The target is the PTS EIIB type-4 domain-containing protein from Enterococcus.

Target sequence: MSEVVIDPQEYYVWLACENGWNRAVGFKAKIAGIDCSVVMVPIDPIEIVFSDLNSGSRILSLPISILDMIMCDTKEKMLVLMKENAGLAAKKIEYSGIDLVREESRKAKGSFEKKSGPMPDFEKTSVC

Starting antibody Fv, with heavy (HC) and light (LC) chains each numbered sequentially: VH: QVQLQESGPGLVKPSETLSLTCTVSGFPSPIDLYHWVRQAPGKGLEWLGVINPTGKTVYNTPFTSRLTISVDTSKNQFSLKLSSVTAADTAVYYCARSLTGAFDHWGQGTLVTVSS VL: EIVLTQSPDFQSVTPKEKVTITCRASQSVYNFLHWYQQKPDQSPKLLIKHASTLVSGIPSRFSGSGSGTDFTLTINSLEAEDAATYYCQQDSYAPVTFGQGTKLEIK

The predicted pose of the binder on its target:
Amino acid sequence: MSEVVIDPQEYYVWLACENGWNRAVGFKAKIAGIDCSVVMVPIDPIEIVFSDLNSGSRILSLPISILDMIMCDTKEKMLVLMKENAGLAAKKIEYSGIDLVREESRKAKGSFEKKSGPMPDFEKTSVC
Amino acid sequence: QVQLQESGPGLVKPSETLSLTCTVSGFPSPIDLYHWVRQAPGKGLEWLGVINPTGKTVYNTPFTSRLTISVDTSKNQFSLKLSSVTAADTAVYYCARSLTGAFDHWGQGTLVTVSS
Amino acid sequence: EIVLTQSPDFQSVTPKEKVTITCRASQSVYNFLHWYQQKPDQSPKLLIKHASTLVSGIPSRFSGSGSGTDFTLTINSLEAEDAATYYCQQDSYAPVTFGQGTKLEIK
């Protein structure tokens, strides 16, 4: 059984994008031993994006059906939905191997920071 | 693990209300959705509507004026009422659970016949 | 409303052969496409979820592929017990819709 633990505290997290570091509101998680960010991206289709927390590199993006979004009407339900979808991210990490994922993350961060500068610090959102 | 079972009268007179109950073994996840689906004899599957555990519903368009789905979590039940029935409403009625859109648990189905 | 059109409606198949059933959506449903098997007088049984994820307990001869509008269910080596009607279903948009079904029989 794959480890999935999502911190219910929202953070500003950083994603490695073509135009540099992009700040998003999301959650921190541990998925199959990897520290991840979990971000809802509100573009059609709406997606849950799982990224390596330390490199900002995307691990997996999963679309969310409009029906699921309509019926998922609280933060608690949203966290449960994210946890259900994180199982696919865990399988991808386990298939690749955790040590390889960590090595590729370090390489990707190094290359990206040469281009875009160091990753900014993580901050909690100020709103409860 | 999740188990669903339909119950209710198998015969309903035209113009009356079809009423069914689905008993669920529990509501293990707050994101589970509970559906009614029917199948006329020899025909395909027709989705009627869905309810979440807090009572929010979405109905298939042809049924919006006749269909009511409700939930009673204290009894582990959700129900279907379909008013003003005709012979066209004769079908096997299934209750089902979905998790992220796939119907992974189905009741065994109950035949409801609309006849004088 | 999303119309799902399956092909073929009916197929008579020799055991051990590969069977391919297609489902075409009238607009993109992304990966929110699921496949069911229904035998006479039984409830539908989920085979494949989210286009390509095999459900636990389903034989590995079943597989699914596709995304967007074009989806395929494949049975790699048909067995006699696979004679059934197969349905695709989408939940990307309400209302939830099913394909019209594909009936497989054994030659």
């Amino acid at each position: 059984m794959s480890e999935v633990v999502i911190d219910p505290q929202e953070y500003y997290v950083w994603l490695a994008c073509e135009n540099g570091w992009n700040r998003a509101v999301g959650f921190k998680a541990k998925i199959a031993g990897i520290d991840c960010s979990v971000v809802m991206v509100p573009i059609d289709p709406i997606e849950i994006v799982f990224s390596d927390l330390n490199s900002g590199s995307r691990i997996l993006s999963l679309p969310i059906s409009i029906l699921d979004m309509i019926m998922c009407d609280t933060k608690e339900k949203m966290l449960v939905l994210m946890k259900e979808n994180a199982g696919l991210a865990a399988k991808k990490i386990e298939y690749s191997g955790i040590d390889l994922v960590r090595e590729e993350s370090r390489k990707a961060k190094g290359s990206f920071e040469k281009k875009s500068g160091p990753m900014p610090d993580f901050e909690k959102t100020s709103v409860c | 693990q999740v188990q669903l079972q339909e119950s209710g009268p198998g015969l309903v007179k035209p113009s009356e209300t079809l009423s069914l109950t689905c008993t669920v073994s529990g509501f293990p996840s707050p994101i589970d959705l509970y559906h009614w689906v029917r199948q006329a004899p020899g025909k395909g599957l027709e989705w009627l509507g869905v309810i979440n555990p807090t009572g929010k519903t979405v109905y298939n368009t042809p049924f919006t004026s006749r269909l009511t789905i409700s939930v009673d979590t204290s009894k582990n039940q959700f129900s279907l009422k379909l008013s003003s029935v005709t012979a066209a409403d004769t079908a096997v009625y299934y209750c089902a659970r979905s998790l992220t859109g796939a119907f992974d648990h189905w009741g065994q189905g109950t035949l409801v016949t609309v006849s004088s | 409303e999303i119309v799902l059109t399956q092909s073929p409606d009916f197929q008579s198949v020799t055991p051990k052969e590969k069977v391919t059933i297609t489902c075409r959506a009238s607009q993109s449903v992304y990966n929110f496409l699921h496949w069911y098997q229904q035998k006479p007088d039984q409830s539908p049984k989920l085979l494949i979820k989210h286009a390509s994820t095999l459900v636990s307990g389903i034989p590995s001869r079943f597989s699914g592929s596709g995304s967007g509008t074009d989806f395929t269910l494949t049975i790699n080596s048909l067995e006699a017990e696979d004679a059934a009607t197969y349905y695709c279903q989408q939940d990307s948009y309400a209302p939830v819709t099913f394909g019209q079904g594909t009936k497989l029989e054994i030659k």

All structures and binding effects here come from computation rather than measurement.

## Mutant 1: HC I51L

HC Ile51, in CDR-H2, only grazes target Met71. Logged I51L. Predicted affinity for the target: maintained. Leucine makes the same marginal contact, although HC Val58 loses its packing against target Leu67. The branching of a side chain so peripheral probably matters little. The starting design remains the parent sequence, the best so far and the basis for the next mutant.

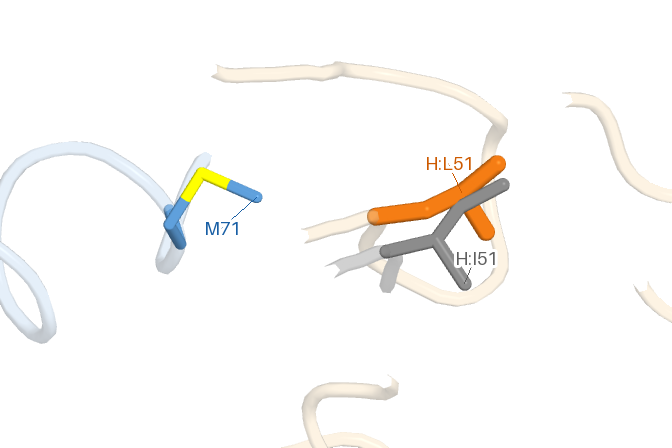
HC I51L beside target Met71, with the old side chain in gray, the new one in orange and the target in blue. Here and below, any dashes link polar atoms that lie close in one sampled model; the description keeps to bonds found in a majority of the models.

## Mutant 2: HC L33P

HC Leu33, in CDR-H1, rests against target Met71. Seemingly, the L33P mutant's predicted affinity is lower than that of the parent sequence. No reliable bound structure emerges. Proline may both remove hydrophobic cover from the methionine and distort the loop backbone. Leu33 stays.

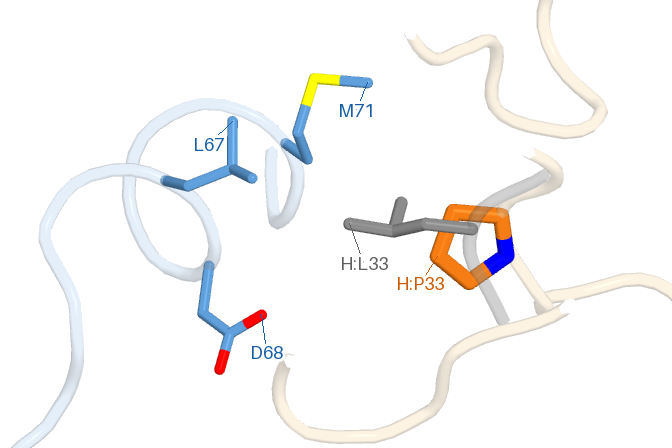
HC L33P, laid onto the parent's pose, with target Leu67, Asp68 and Met71.

## Mutant 3: HC K56M

HC Lys56, in CDR-H2, hydrogen-bonds to the backbone of target Ile70 and lies against Met71. As a result of K56M, predicted affinity is neither gained nor lost. Methionine just brushes Ile70. HC Pro30 and Val50 lose their packing against target Val80 and Met71, respectively, and HC Thr54 loses its hydrogen bond to target Lys77. These contacts appear dispensable, but the mutation is not carried forward.

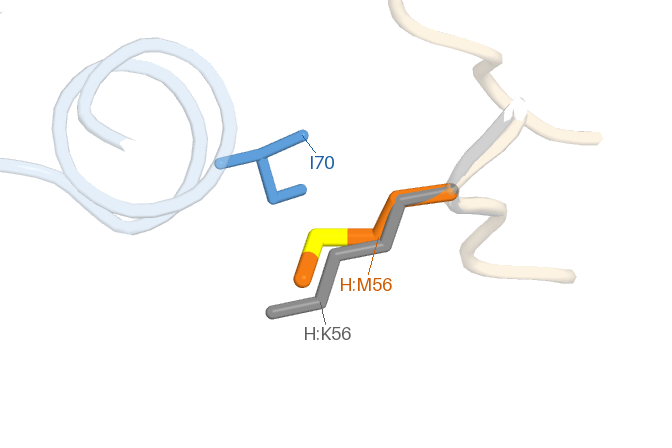
HC K56M near target Ile70, with the old binder laid onto the new pose.

## Mutant 4: LC F32D

LC Phe32, in CDR-L1, covers target Pro63, Ile64 and Ser65. Logged F32D. Predicted affinity for the target: worsened. The mutant cannot be placed on the target with confidence. A short carboxylate is costly to bury and is probably a poor substitute for the ring's broad nonpolar face. Phe32 stays.

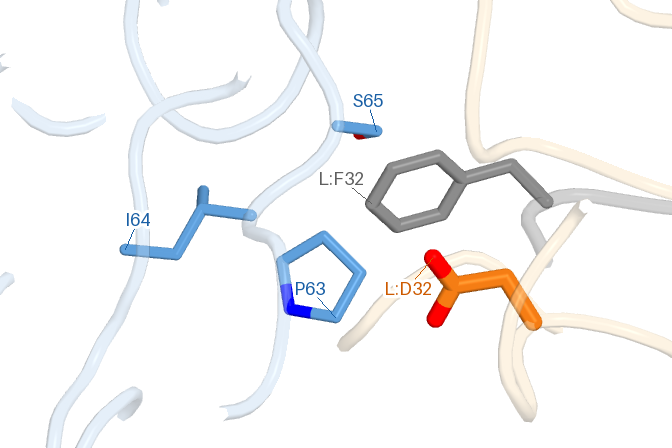
LC F32D with target Pro63, Ile64 and Ser65.

## Mutant 5: HC N52I

HC Asn52, in CDR-H2, sits against target Met71 and hydrogen-bonds to its backbone. Compared with the parent sequence, the I52-bearing mutant seemingly has lower computed affinity. Its binding geometry is uncertain. An isoleucine side chain cannot form the amide's hydrogen bond, which may explain the decline. Asn52 is retained.

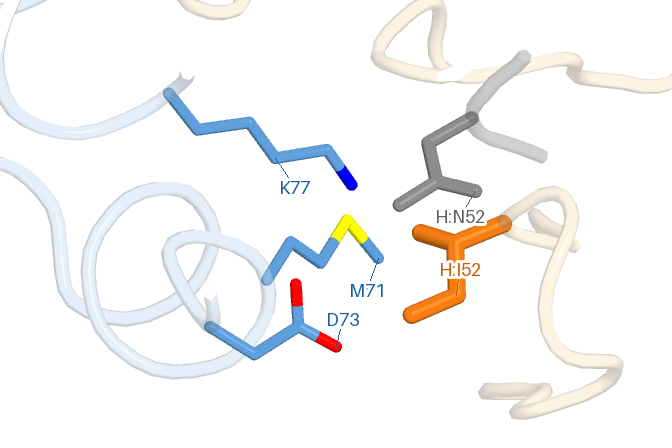
HC N52I with target Met71, Asp73 and Lys77.

## Mutant 6: HC L99V

HC Leu99, in CDR-H3, leans on target Glu84. As a result of L99V, expected affinity is essentially unchanged. The shorter valine scarcely reaches Glu84, while HC Lys56 gains packing against target Ile70. Contact between leucine and a charged residue plausibly contributes little. The parent sequence stands.

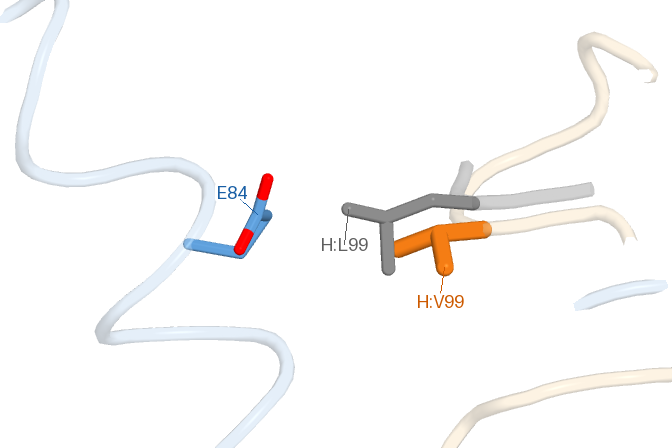
HC L99V beside target Glu84.

## Mutant 7: LC Y30L

LC Tyr30, in CDR-L1, hydrogen-bonds to target Asp44 and lies against Pro45 and Pro63. Logged Y30L. Modelled affinity for the target: maintained. Leucine keeps the proline contacts without the hydrogen bond, suggesting that nonpolar packing suffices here. The parent sequence keeps Tyr30.

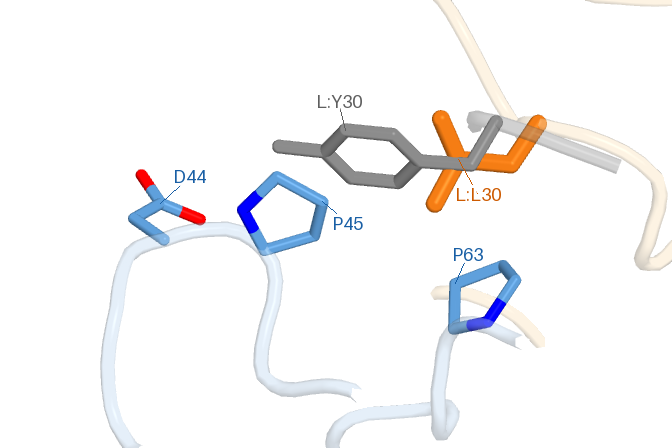
LC Y30L with target Asp44, Pro45 and Pro63.

## Mutant 8: LC Y30M

Methionine now replaces LC Tyr30, the partner of target Asp44, Pro45 and Pro63. Seemingly, the Y30M mutant's predicted affinity is about the same as the parent's. Only the Pro45 contact survives, so reaching Pro63 from this position also looks optional. The mutation is set aside.

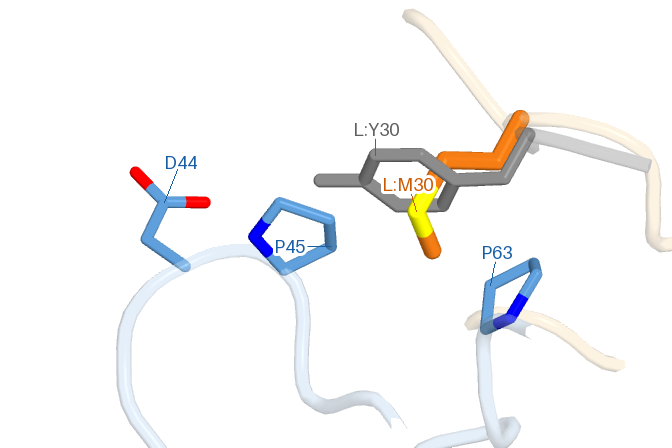
LC Y30M with target Asp44, Pro45 and Pro63.

## Mutant 9: LC S92L

LC Ser92, in CDR-L3, forms a backbone-to-backbone hydrogen bond with target Ile66. As a result of S92L, predicted affinity is gained. Leucine preserves that bond, while LC Tyr30 loses its hydrogen bond to the target's Asp44 side chain and the LC Asp91 backbone loses its bond to target Ser65. The contacts do not explain the gain, though a larger nonpolar residue may suit this surface. This mutant becomes the parent sequence.

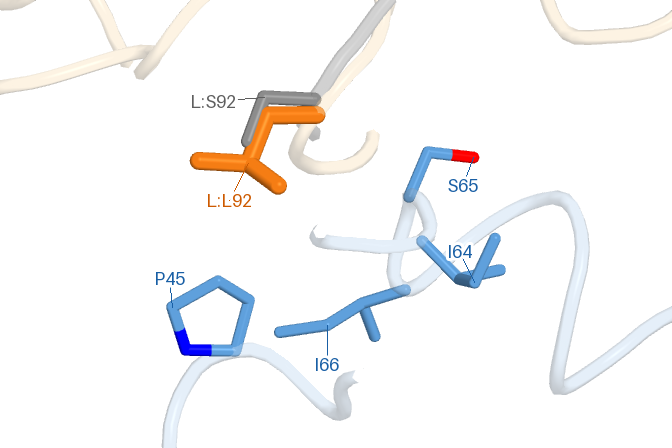
LC S92L with target Pro45, Ile64, Ser65 and Ile66.

## Mutant 10: HC L33I and LC Y30R

HC Leu33 contacts target Met71. In the current parent, LC Tyr30 hydrogen-bonds to the backbone of target Asp44 and rests against Pro45 and Pro63. Logged L33I with Y30R. Predicted affinity for the target: worsened. Isoleucine still meets Met71, and arginine keeps Pro63, trading the Asp44 and Pro45 contacts for a salt bridge to target Glu47. That trade or isoleucine's altered shape could be responsible, and the effects cannot be separated. Neither mutation is kept.

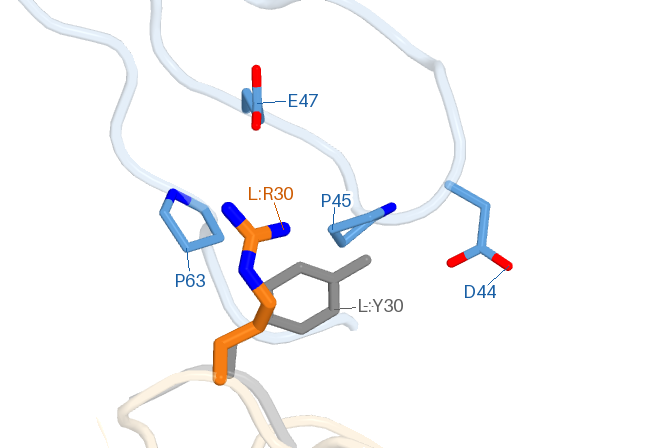
LC Y30R with target Asp44, Pro45, Glu47 and Pro63.

## Mutant 11: HC T54W and LC Y30W

HC Thr54, in CDR-H2, now hydrogen-bonds to target Asp73, while LC Tyr30 engages target Asp44, Pro45 and Pro63. Seemingly, the T54W/Y30W mutant's computed affinity is far lower than that of the parent sequence. No dependable pose is found. Tryptophan may crowd either site, but neither mutation can be singled out. Both are dropped.

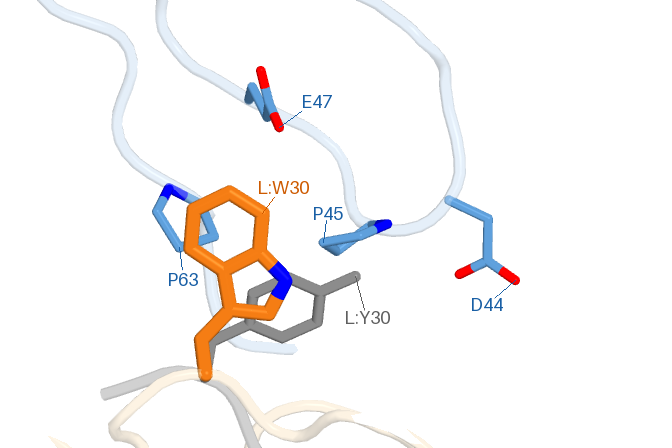
LC Y30W with target Asp44, Pro45, Glu47 and Pro63.

## Mutant 12: HC N52H

In this parent, HC Asn52 touches target Met71 and hydrogen-bonds to its backbone and to target Asp73. As a result of N52H, much predicted affinity is lost. The bound arrangement is unresolved. Histidine can form hydrogen bonds, so polarity alone appears insufficient, and the site probably depends on asparagine's size and geometry. Asn52 stays.

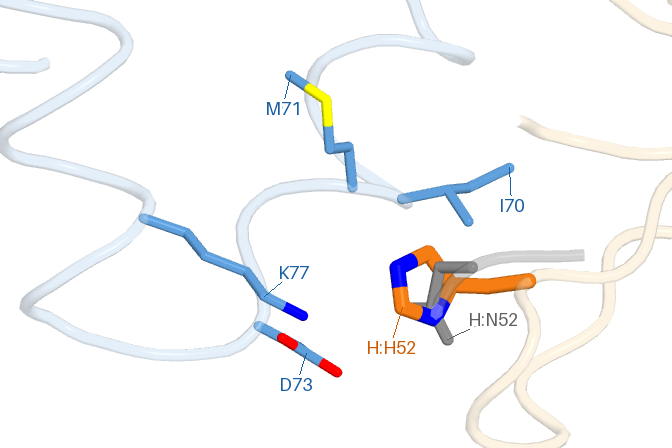
HC N52H with target Ile70, Met71, Asp73 and Lys77.

## Mutant 13: HC N52Y

Tyrosine replaces HC Asn52, which bonds to target Asp73 and the Met71 backbone. Logged N52Y. Expected affinity for the target: greatly worsened. The model offers no trustworthy placement. As with histidine, a rigid ring likely fits poorly where a compact amide approaches the target's main chain. The parent sequence is unchanged.

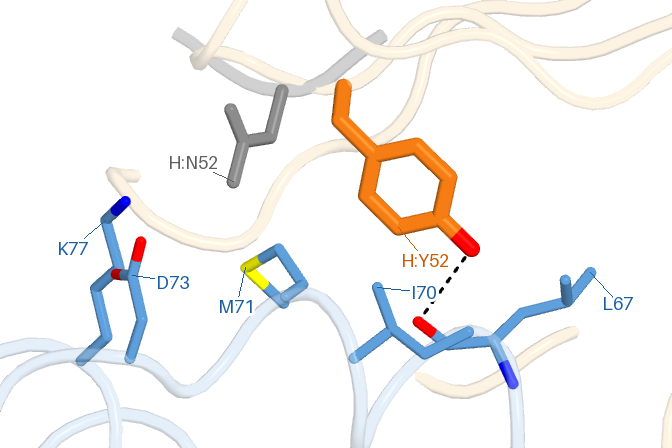
HC N52Y with target Leu67, Ile70, Met71, Asp73 and Lys77.

## Mutant 14: HC P30L and HC A102G

HC Pro30, in CDR-H1, only skims target Lys77 and Val80, and HC Ala102, in CDR-H3, has no persistent target contact. Seemingly, the P30L/A102G mutant's predicted affinity is higher than that of the parent sequence. Leu30 packs against target Glu76, Gly102 makes no steady contact, and LC Asp91 loses its side-chain hydrogen bond to target Ser65. Leucine's reach or greater freedom in either loop may help, but neither mutation is tested alone. Both join the parent sequence.

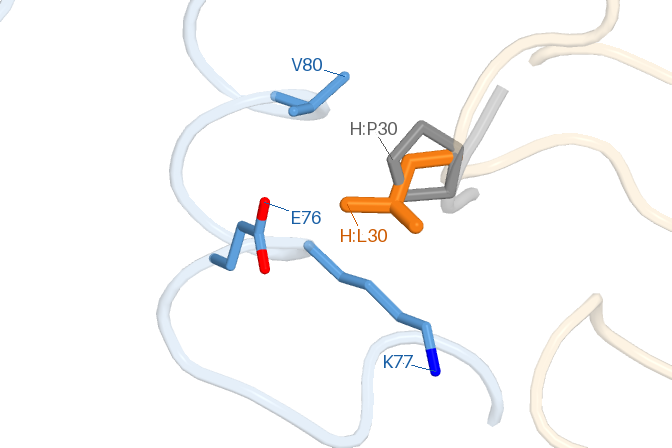
HC P30L with target Glu76, Lys77 and Val80.

## Mutant 15: LC L92Y

LC Leu92 now lies against target Ser65, and its backbone hydrogen-bonds to that residue and to the main chain of Ile66 and Leu67. As a result of L92Y, modelled affinity is gained. Tyrosine keeps the main-chain pairing and spreads across target Pro45, Ser65 and Ile66. The bond to Ser65 disappears, as does that from HC Lys56 to the target's Ile70 backbone. Broader packing by the ring probably outweighs these losses. The mutation is carried forward.

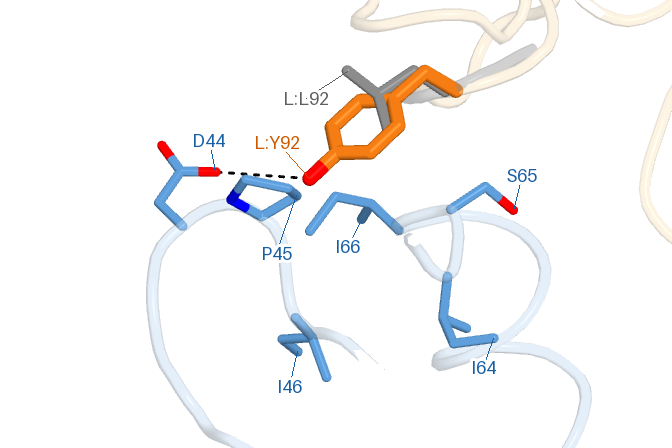
LC L92Y with target residues including Pro45, Ser65 and Ile66.

## Mutant 16: HC N52L

HC Asn52 still rests against target Met71 and hydrogen-bonds to its backbone. Logged N52L. Predicted affinity for the target: worsened. Leucine contacts target Ile70 instead. Elsewhere, HC Leu30 gains packing against target Lys77, and LC Tyr30 loses packing against target Asp44. Leucine is close to asparagine in shape, which points to the missing amide as the likely cause. Asn52 stays.

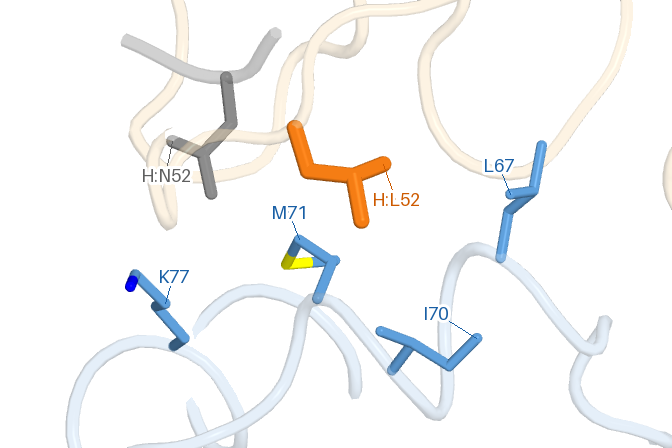
HC N52L with target Leu67, Ile70, Met71 and Lys77.

## What the predictions favor

Mutant 15 is the best design overall. It carries HC P30L, HC A102G and LC S92Y, and is predicted to bind far better than the start, with a confidently modelled interface.

Final sequence: VH: QVQLQESGPGLVKPSETLSLTCTVSGFPSLIDLYHWVRQAPGKGLEWLGVINPTGKTVYNTPFTSRLTISVDTSKNQFSLKLSSVTAADTAVYYCARSLTGGFDHWGQGTLVTVSS VL: EIVLTQSPDFQSVTPKEKVTITCRASQSVYNFLHWYQQKPDQSPKLLIKHASTLVSGIPSRFSGSGSGTDFTLTINSLEAEDAATYYCQQDYYAPVTFGQGTKLEIK

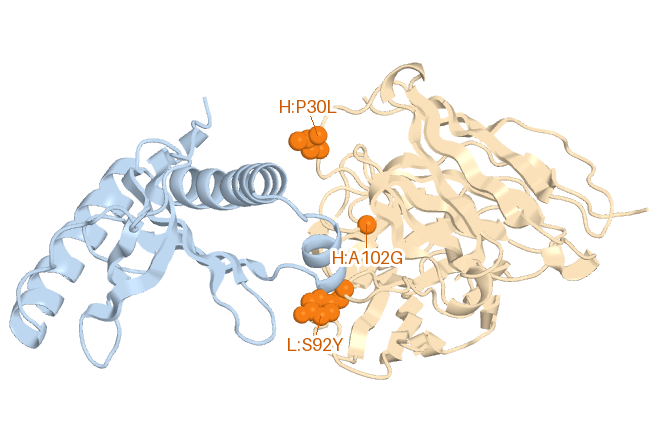
The final complex, with the target in pale blue, the binder in pale orange and side chains that differ from the start as orange spheres.

Around target Met71, the predictions favor asparagine at HC 52 to bond with the backbone, and leucine at HC 33 for hydrophobic cover. HC Ile31 extends the interface over target Cys72, Lys77, Val80 and Leu81. HC Leu30, beside target Glu76, is favored jointly with HC Gly102.

Along target Pro63 to Leu67, they favor aromatic packing: phenylalanine at LC 32 and tyrosine at LC 92, whose backbone also pairs with the target's. At LC 92, tyrosine ranks above leucine, and leucine above serine. HC 51, 56 and 99 tolerate the nonpolar replacements tried, and LC 30 accepts leucine or methionine, all without predicted gain.

The predictions argue against rings or aliphatic side chains at HC 52, proline at HC 33 and aspartate at LC 32. They also disfavor pairing HC Ile33 with LC Arg30, despite the salt bridge, and placing tryptophan at both HC 54 and LC 30.